Designing a minibinder against a Pseudomonas NTF2 family protein

The target was a nuclear transport factor 2 (NTF2) family protein from Pseudomonas.

Target sequence: MSQQENTKLALKYMGFLNTGEIDQALALASDDATFWHPLSGAVGKEELRITLKHAFGLMLTINNNVLSTTAEADRVSLELEFKADLSNGRTYENQYHFMFVIKDGKIHSLKEYVDSGPAKAAFF

Starting binder sequence: MRRYELTPLGERFYEELAREALEGILREYREARGDPEAQEAVKAEWRERVRDVAIIMGGLRLYAYAERIVDRVDLYR

Here is the predicted structure of the unmutated complex.
Amino acid sequence: MSQQENTKLALKYMGFLNTGEIDQALALASDDATFWHPLSGAVGKEELRITLKHAFGLMLTINNNVLSTTAEADRVSLELEFKADLSNGRTYENQYHFMFVIKDGKIHSLKEYVDSGPAKAAFF
Amino acid sequence: MRRYELTPLGERFYEELAREALEGILREYREARGDPEAQEAVKAEWRERVRDVAIIMGGLRLYAYAERIVDRVDLYR
Repeated sequence: MSQQENTKLALKYMGFLNTGEIDQALALASDDATFWHPLSGAVGKEELRITLKHAFGLMLTINNNVLSTTAEADRVSLELEFKADLSNGRTYENQYHFMFVIKDGKIHSLKEYVDSGPAKAAFF
Repeated sequence: MRRYELTPLGERFYEELAREALEGILREYREARGDPEAQEAVKAEWRERVRDVAIIMGGLRLYAYAERIVDRVDLYR
């Protein structure tokens, strides 16, 4: 796939997350895809599905605002702002960087770089 | 439930989360002295707060550890 097609796939993934369509987002990933987070390390697709359904279940609104994209070879880098109104009456806001590796038209791996502080502010 | 491994940063985050929860629990538990029902509500509420932070920041792996924070952090420490 071209770098432009890879970028469209990454944006489609974020679009499904933005509408809370977790199963559709994960359908864009290969069965053996890995998803990395600095606190948990790399996890598989099914572990992420459970995580995302729980986490997004806390959210009344979801807004992924993509600020920039950069693509080279099989990699896509996204910078984005995340904002969610929570069922507890507070707002979770954060800034994310996602690094996608795309192979054979599917997400092969996704690394998520994020500040761990804002979640404590939103729930504590 | 199967034990999950965290990264070194994940372990540090868990330890800080547990410490902050203990401080909050002890403060609110003592404020509810003489009212056992209110004291149990403090523990339940803090368990939910810790679980919610954990699922957002570390997924199932941190969530599994977080479920035990309140149980491991004895109010007599």

All structures and binding outcomes here were computed predictions, not measurements.

In the first step, upon L9F+L60V in the binder, the complex was predicted to form less readily. Binder L9 had rested against target L39, whereas the phenylalanine only grazed P38 and L39. In the binder's third helix, V60 still reached target E47 and I50, with less side chain to bury. Either replacement could have loosened the fit, and the starting design remained the parent sequence.

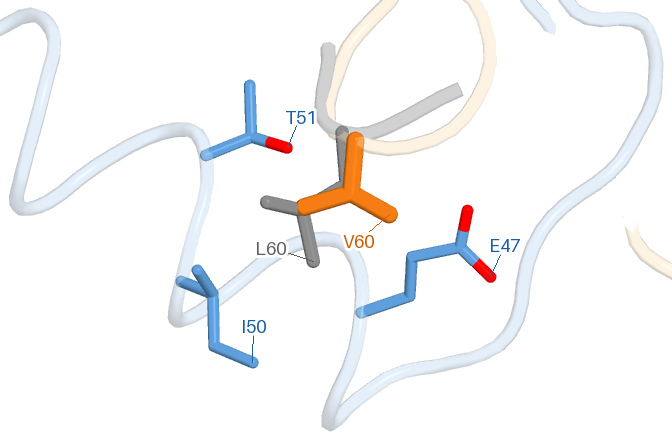
Binder L60V near target E47, I50 and T51, with the old side chain gray, the new one orange and target residues blue. The close-ups each come from a single predicted structure, whose polar contacts are dashed; only those that persist from model to model count as bonds in the text.

The M57Q variant was expected to keep about the affinity of the parent sequence. In the binder's second helix, glutamine preserved the backbone hydrogen bond to target H37, which does not require a particular side chain, and added contacts with S116 and A119. These brought no clear benefit, so methionine stayed.

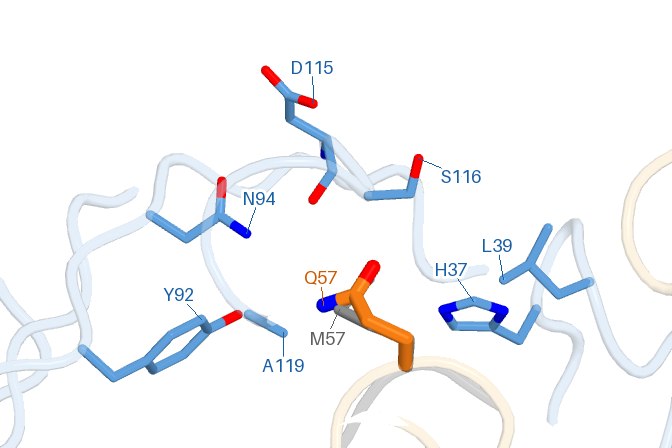
Binder M57Q among target H37, L39, S116 and A119.

With I55T+R61M, predicted affinity decreased. Binder R61 had formed a salt bridge with target E47, hydrogen-bonded to the S40 backbone and touched S40 and V43; methionine merely touched S40. Binder T55 kept target H54 but traded T51 for A55. Losing the charge pair was a plausible cause, although the replacements were not tested separately.

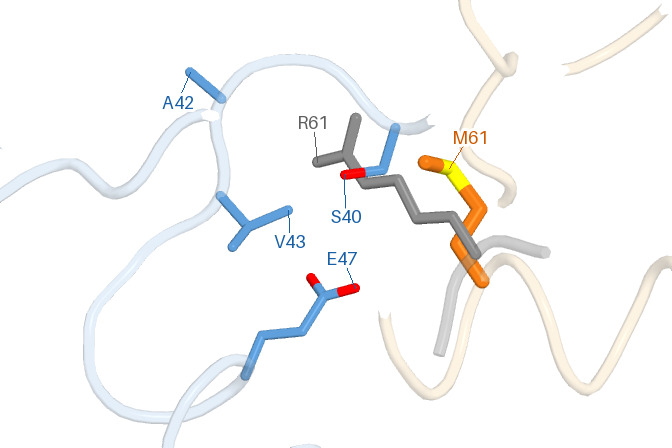
Binder R61M beside target S40, A42, V43 and E47.

Upon D52G, the modelled complex formed more readily. The aspartate, in the binder's second helix, had lain against target L58, while glycine only brushed L58 and F123. Binder I55 gained contact with target A55, and binder R61 settled against target E47. Removing a carboxylate from a hydrophobic patch may have let the helix seat better, outweighing glycine's usual cost to helix stability. D52G was carried into the parent sequence.

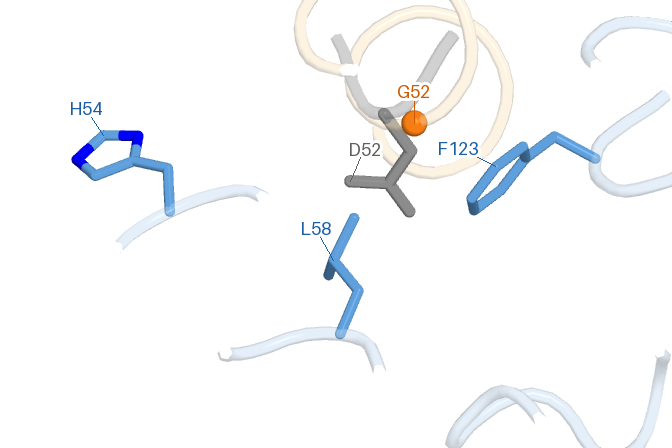
Binder D52G facing target H54, L58 and F123.

The R49K variant was predicted to hold roughly the same affinity. Both side chains lay along target F123 and F124, and lysine also put its positive charge near target R90. The aliphatic stem of either residue probably served those rings adequately. Arginine was retained.

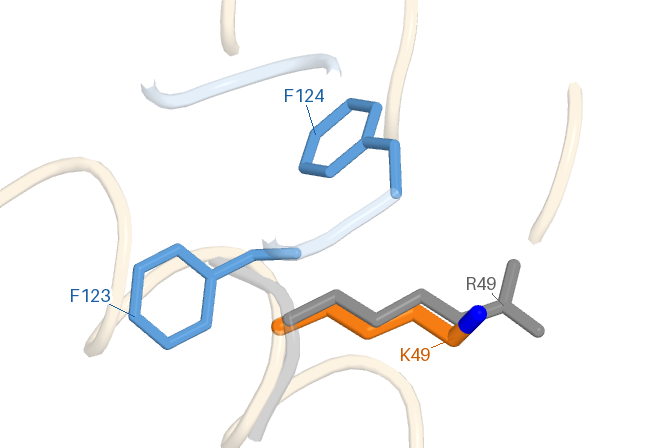
Binder R49K next to target F123 and F124.

With G10D, computed affinity fell far below that of the parent sequence. The glycine, in the binder's first helix, had just skimmed target P38 and L39. Aspartate pressed against L39, and the binder's loop residue T7 lost its hydrogen bonds to the backbone of both. The added side chain apparently displaced this close pairing, and new hydrogen bonds from binder R49 and R61 to target F124 and A42 did not compensate.

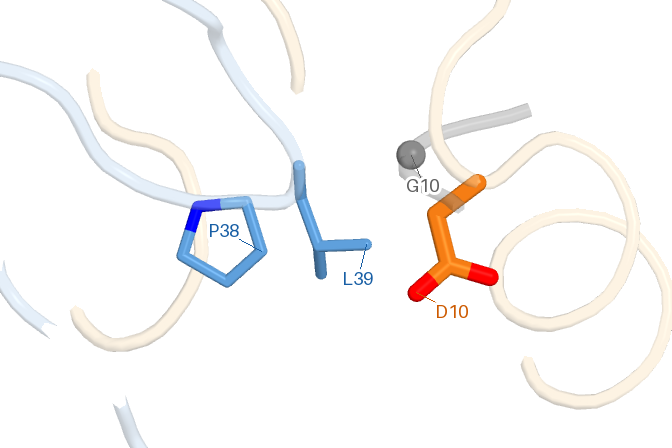
Binder G10D by target P38 and L39, with the old binder laid onto the new pose.

Upon F13M+R47K, the complex was predicted to form more readily. Binder F13 had contacted target L39, S116 and K120, and methionine kept the first two. Binder T7, L9 and E20 gained contacts with target S40, L39 and K120, respectively, although T7 no longer leaned on P38. A flexible methionine may have let its neighbors settle. Binder position 47 made no steady target contact before or after, but an indirect contribution could not be excluded. Both replacements joined D52G in the parent sequence.

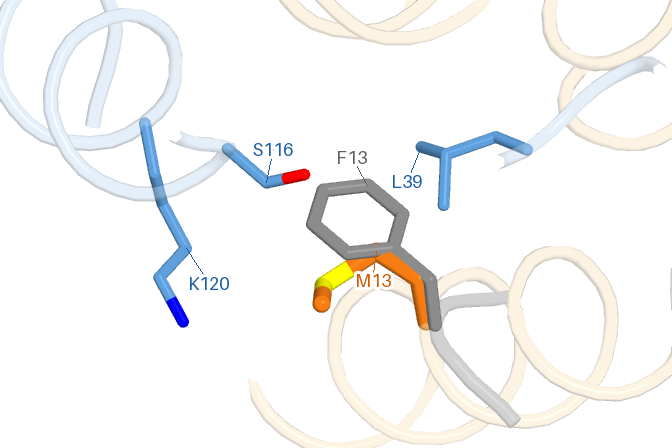
Binder F13M with target L39, S116 and K120.

Tried on this new background, R49K was expected to leave affinity about where it was. Contacts with target F123 and F124 persisted. This time it was the arginine that sat near target R90, and relieving that like-charge approach gave no clear advantage, so the replacement was not kept.

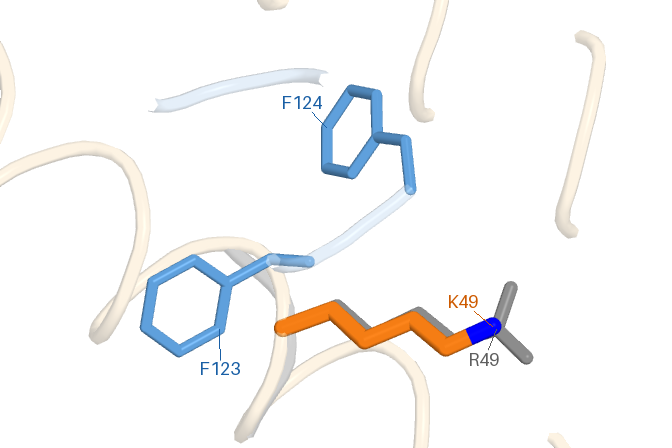
Binder R49K alongside target F123 and F124.

With I55V+L60A, predicted affinity dropped sharply. Binder V55 held on to target H54 and A55 but lost T51. Binder A60 still touched target E47, but lacked leucine's contact with I50 and the backbone hydrogen bond to T51. Shortening both side chains probably left too little hydrophobic surface covering this target helix.

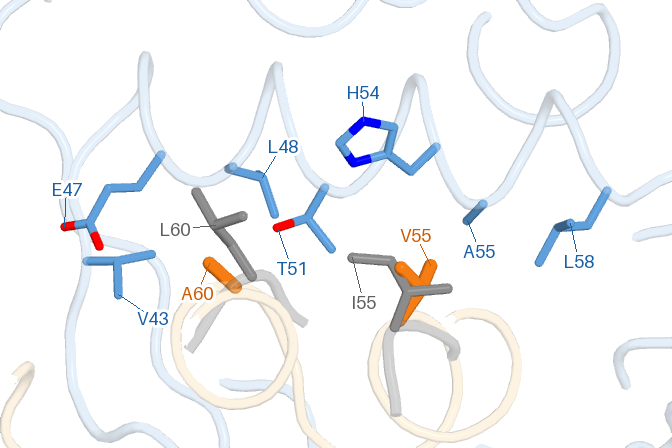
Binder I55V+L60A opposite target E47, T51, H54 and A55.

Upon M13Y+I56V, the modelled complex formed less readily. Binder Y13 kept target L39 and S116 and added a hydrogen bond to the S116 backbone. Binder I56 had nestled among target L58, M59, Y92, A119 and F123, whereas valine reached only Y92 and F123. An underfilled pocket was a likely explanation, though restoring a ring at binder position 13 may also have mattered.

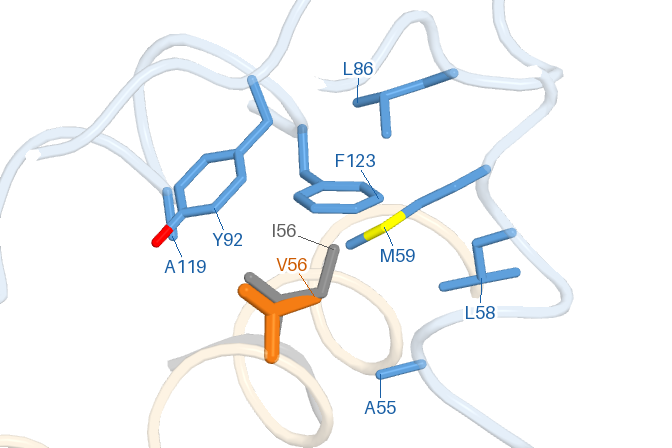
Binder I56V amid target L58, M59, Y92, A119 and F123.

The G10A+G52M variant was expected to lose a great deal of affinity. Binder M52 reached target L58, N88 and F123, where glycine had offered little contact. Binder A10 met target L39, and binder T7 lost its backbone-to-backbone hydrogen bond with L39 and its packing against L39 and S40. The resemblance to G10D suggested that even a methyl group crowded this spot, but the methionine could have shared the blame.

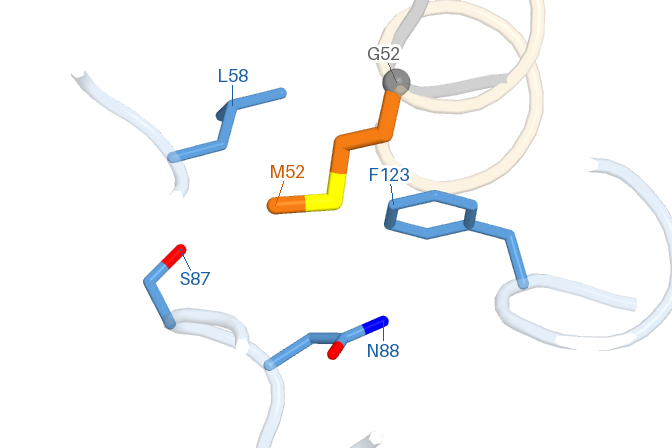
Binder G52M near target L58, S87, N88 and F123.

With A21S+L60E, computed affinity decreased steeply. Binder A21 had sat against target F124, which serine hardly reached. Binder E60 kept target I50 and hydrogen-bonded to H54, but lost the E47 contact and the backbone bond to T51. Both replacements made nonpolar contact points polar, and the glutamate may also have been repelled by target E47.

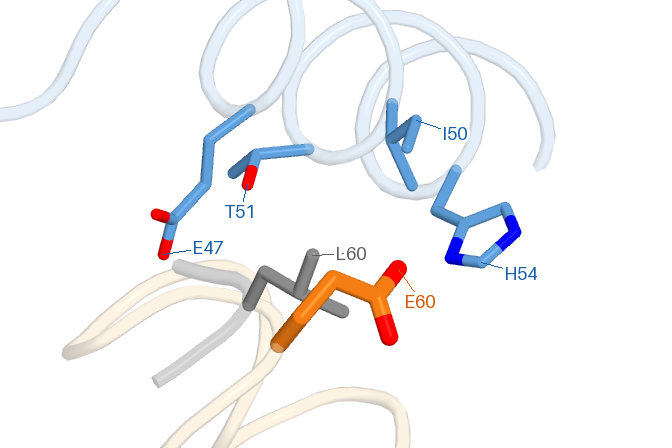
Binder L60E beside target E47, I50, T51 and H54.

Upon M57Q in the current parent sequence, the complex was predicted to form less readily. By this step, binder M57 touched target L39, S116, A119 and K120. Glutamine kept the backbone bond to H37 and added a hydrogen bond to the S116 backbone, but gave up A119 and K120. The once neutral replacement probably became costly because methionine now had more packing to lose.

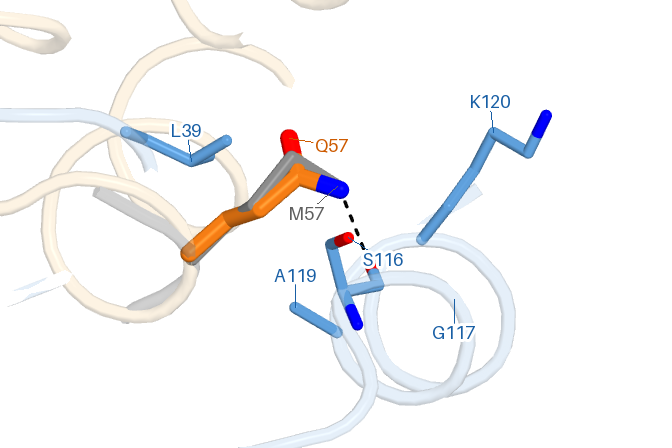
Binder M57Q with target L39, S116, A119 and K120.

The V53Y variant was expected to lose affinity. Tyrosine touched the same target residues as valine: A119, K120, F123 and F124. However, binder L17 and E20 lost packing against target K120, and binder A21 lost target F124. The larger ring seemed to wedge this part of the target away from the binder's first helix.

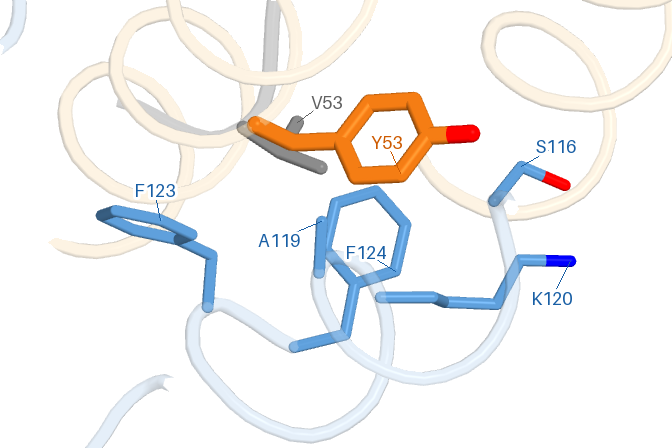
Binder V53Y facing target A119, K120, F123 and F124.

With T7M+I56Y, predicted affinity was far lower than for the parent sequence. The binder could not be placed reliably on the target, so there were no new contacts to interpret. Removing the binder's T7 hydroxyl and overfilling the pocket around its I56 were both possible causes.

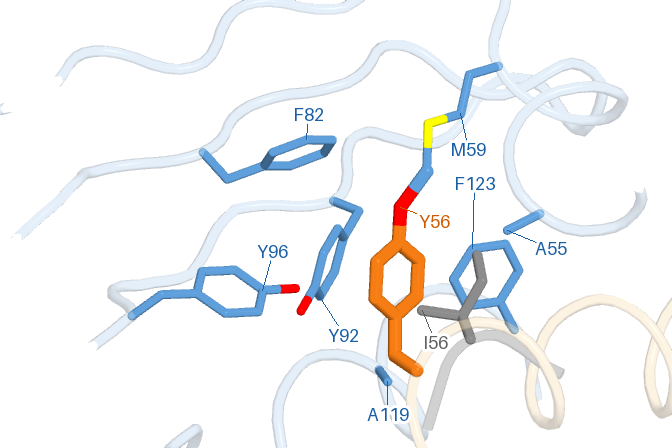
Binder I56Y shown with target M59, Y92, A119 and F123.

Upon T7L, the modelled complex formed less readily. Leucine spread across target W36, P38, L39, S40 and G41 and kept the backbone-to-backbone bond with L39. Lacking a hydroxyl, it lost threonine's side-chain hydrogen bonds to the P38 and L39 backbone, which appeared to be worth more than the wider contact.

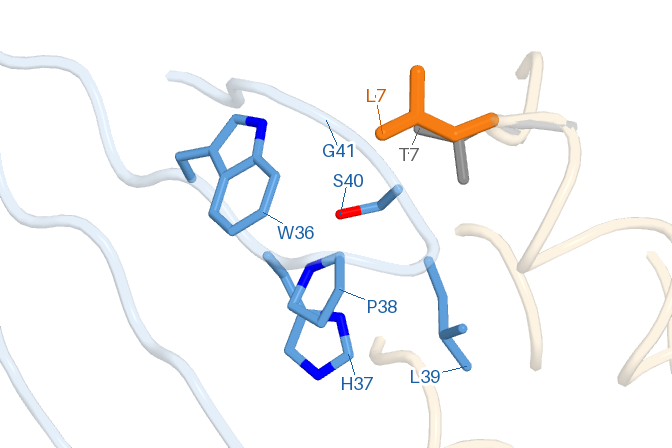
Binder T7L along target W36, P38, L39, S40 and G41.

The best design overall was F13M+R47K+D52G, which had a confidently modelled interface and was predicted to bind far better than the starting binder.

Final binder sequence: MRRYELTPLGERMYEELAREALEGILREYREARGDPEAQEAVKAEWKERVRGVAIIMGGLRLYAYAERIVDRVDLYR

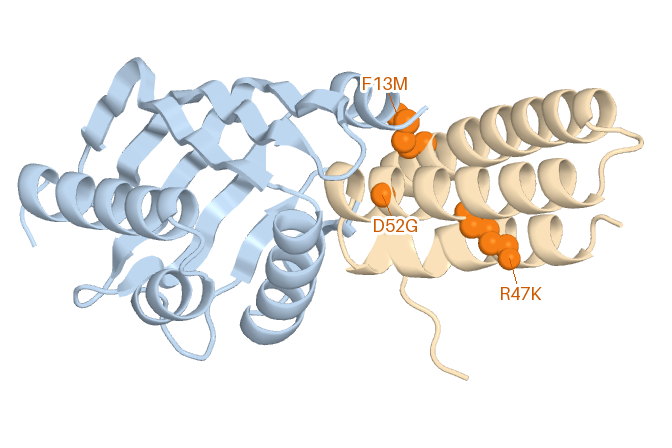
The whole final complex, with the target pale blue, the binder pale orange and the side chains that differ from the start as orange spheres.

Against the target's P38 and L39 loop, the predictions favored a close backbone approach: threonine at binder position 7 for hydrogen bonding, glycine at 10 to leave room, and leucine at 9 and methionine at 13 around target L39. Along the target helix from E47 to A55, they favored full-sized aliphatic residues at binder positions 55 and 60, with arginine at 61 to pair with target E47. For the largely hydrophobic surface around target L58, Y92, A119, F123 and F124, they favored binder V53, I56 and M57, with glycine at 52 and an E20 salt bridge to target K120. Binder position 49 accepted arginine or lysine. The preferences at 9, 13, 55, 56, 60 and 61 rested on paired replacements and were less certain, and E20 was never varied.

The predictions argued against adding a side chain at binder position 10, placing acids at 52 or 60, putting bulky rings at 53 or 56, or trimming the aliphatic contacts. Extra contacts tended not to help when they came at the expense of T7's hydrogen bonds or the snug hydrophobic fit.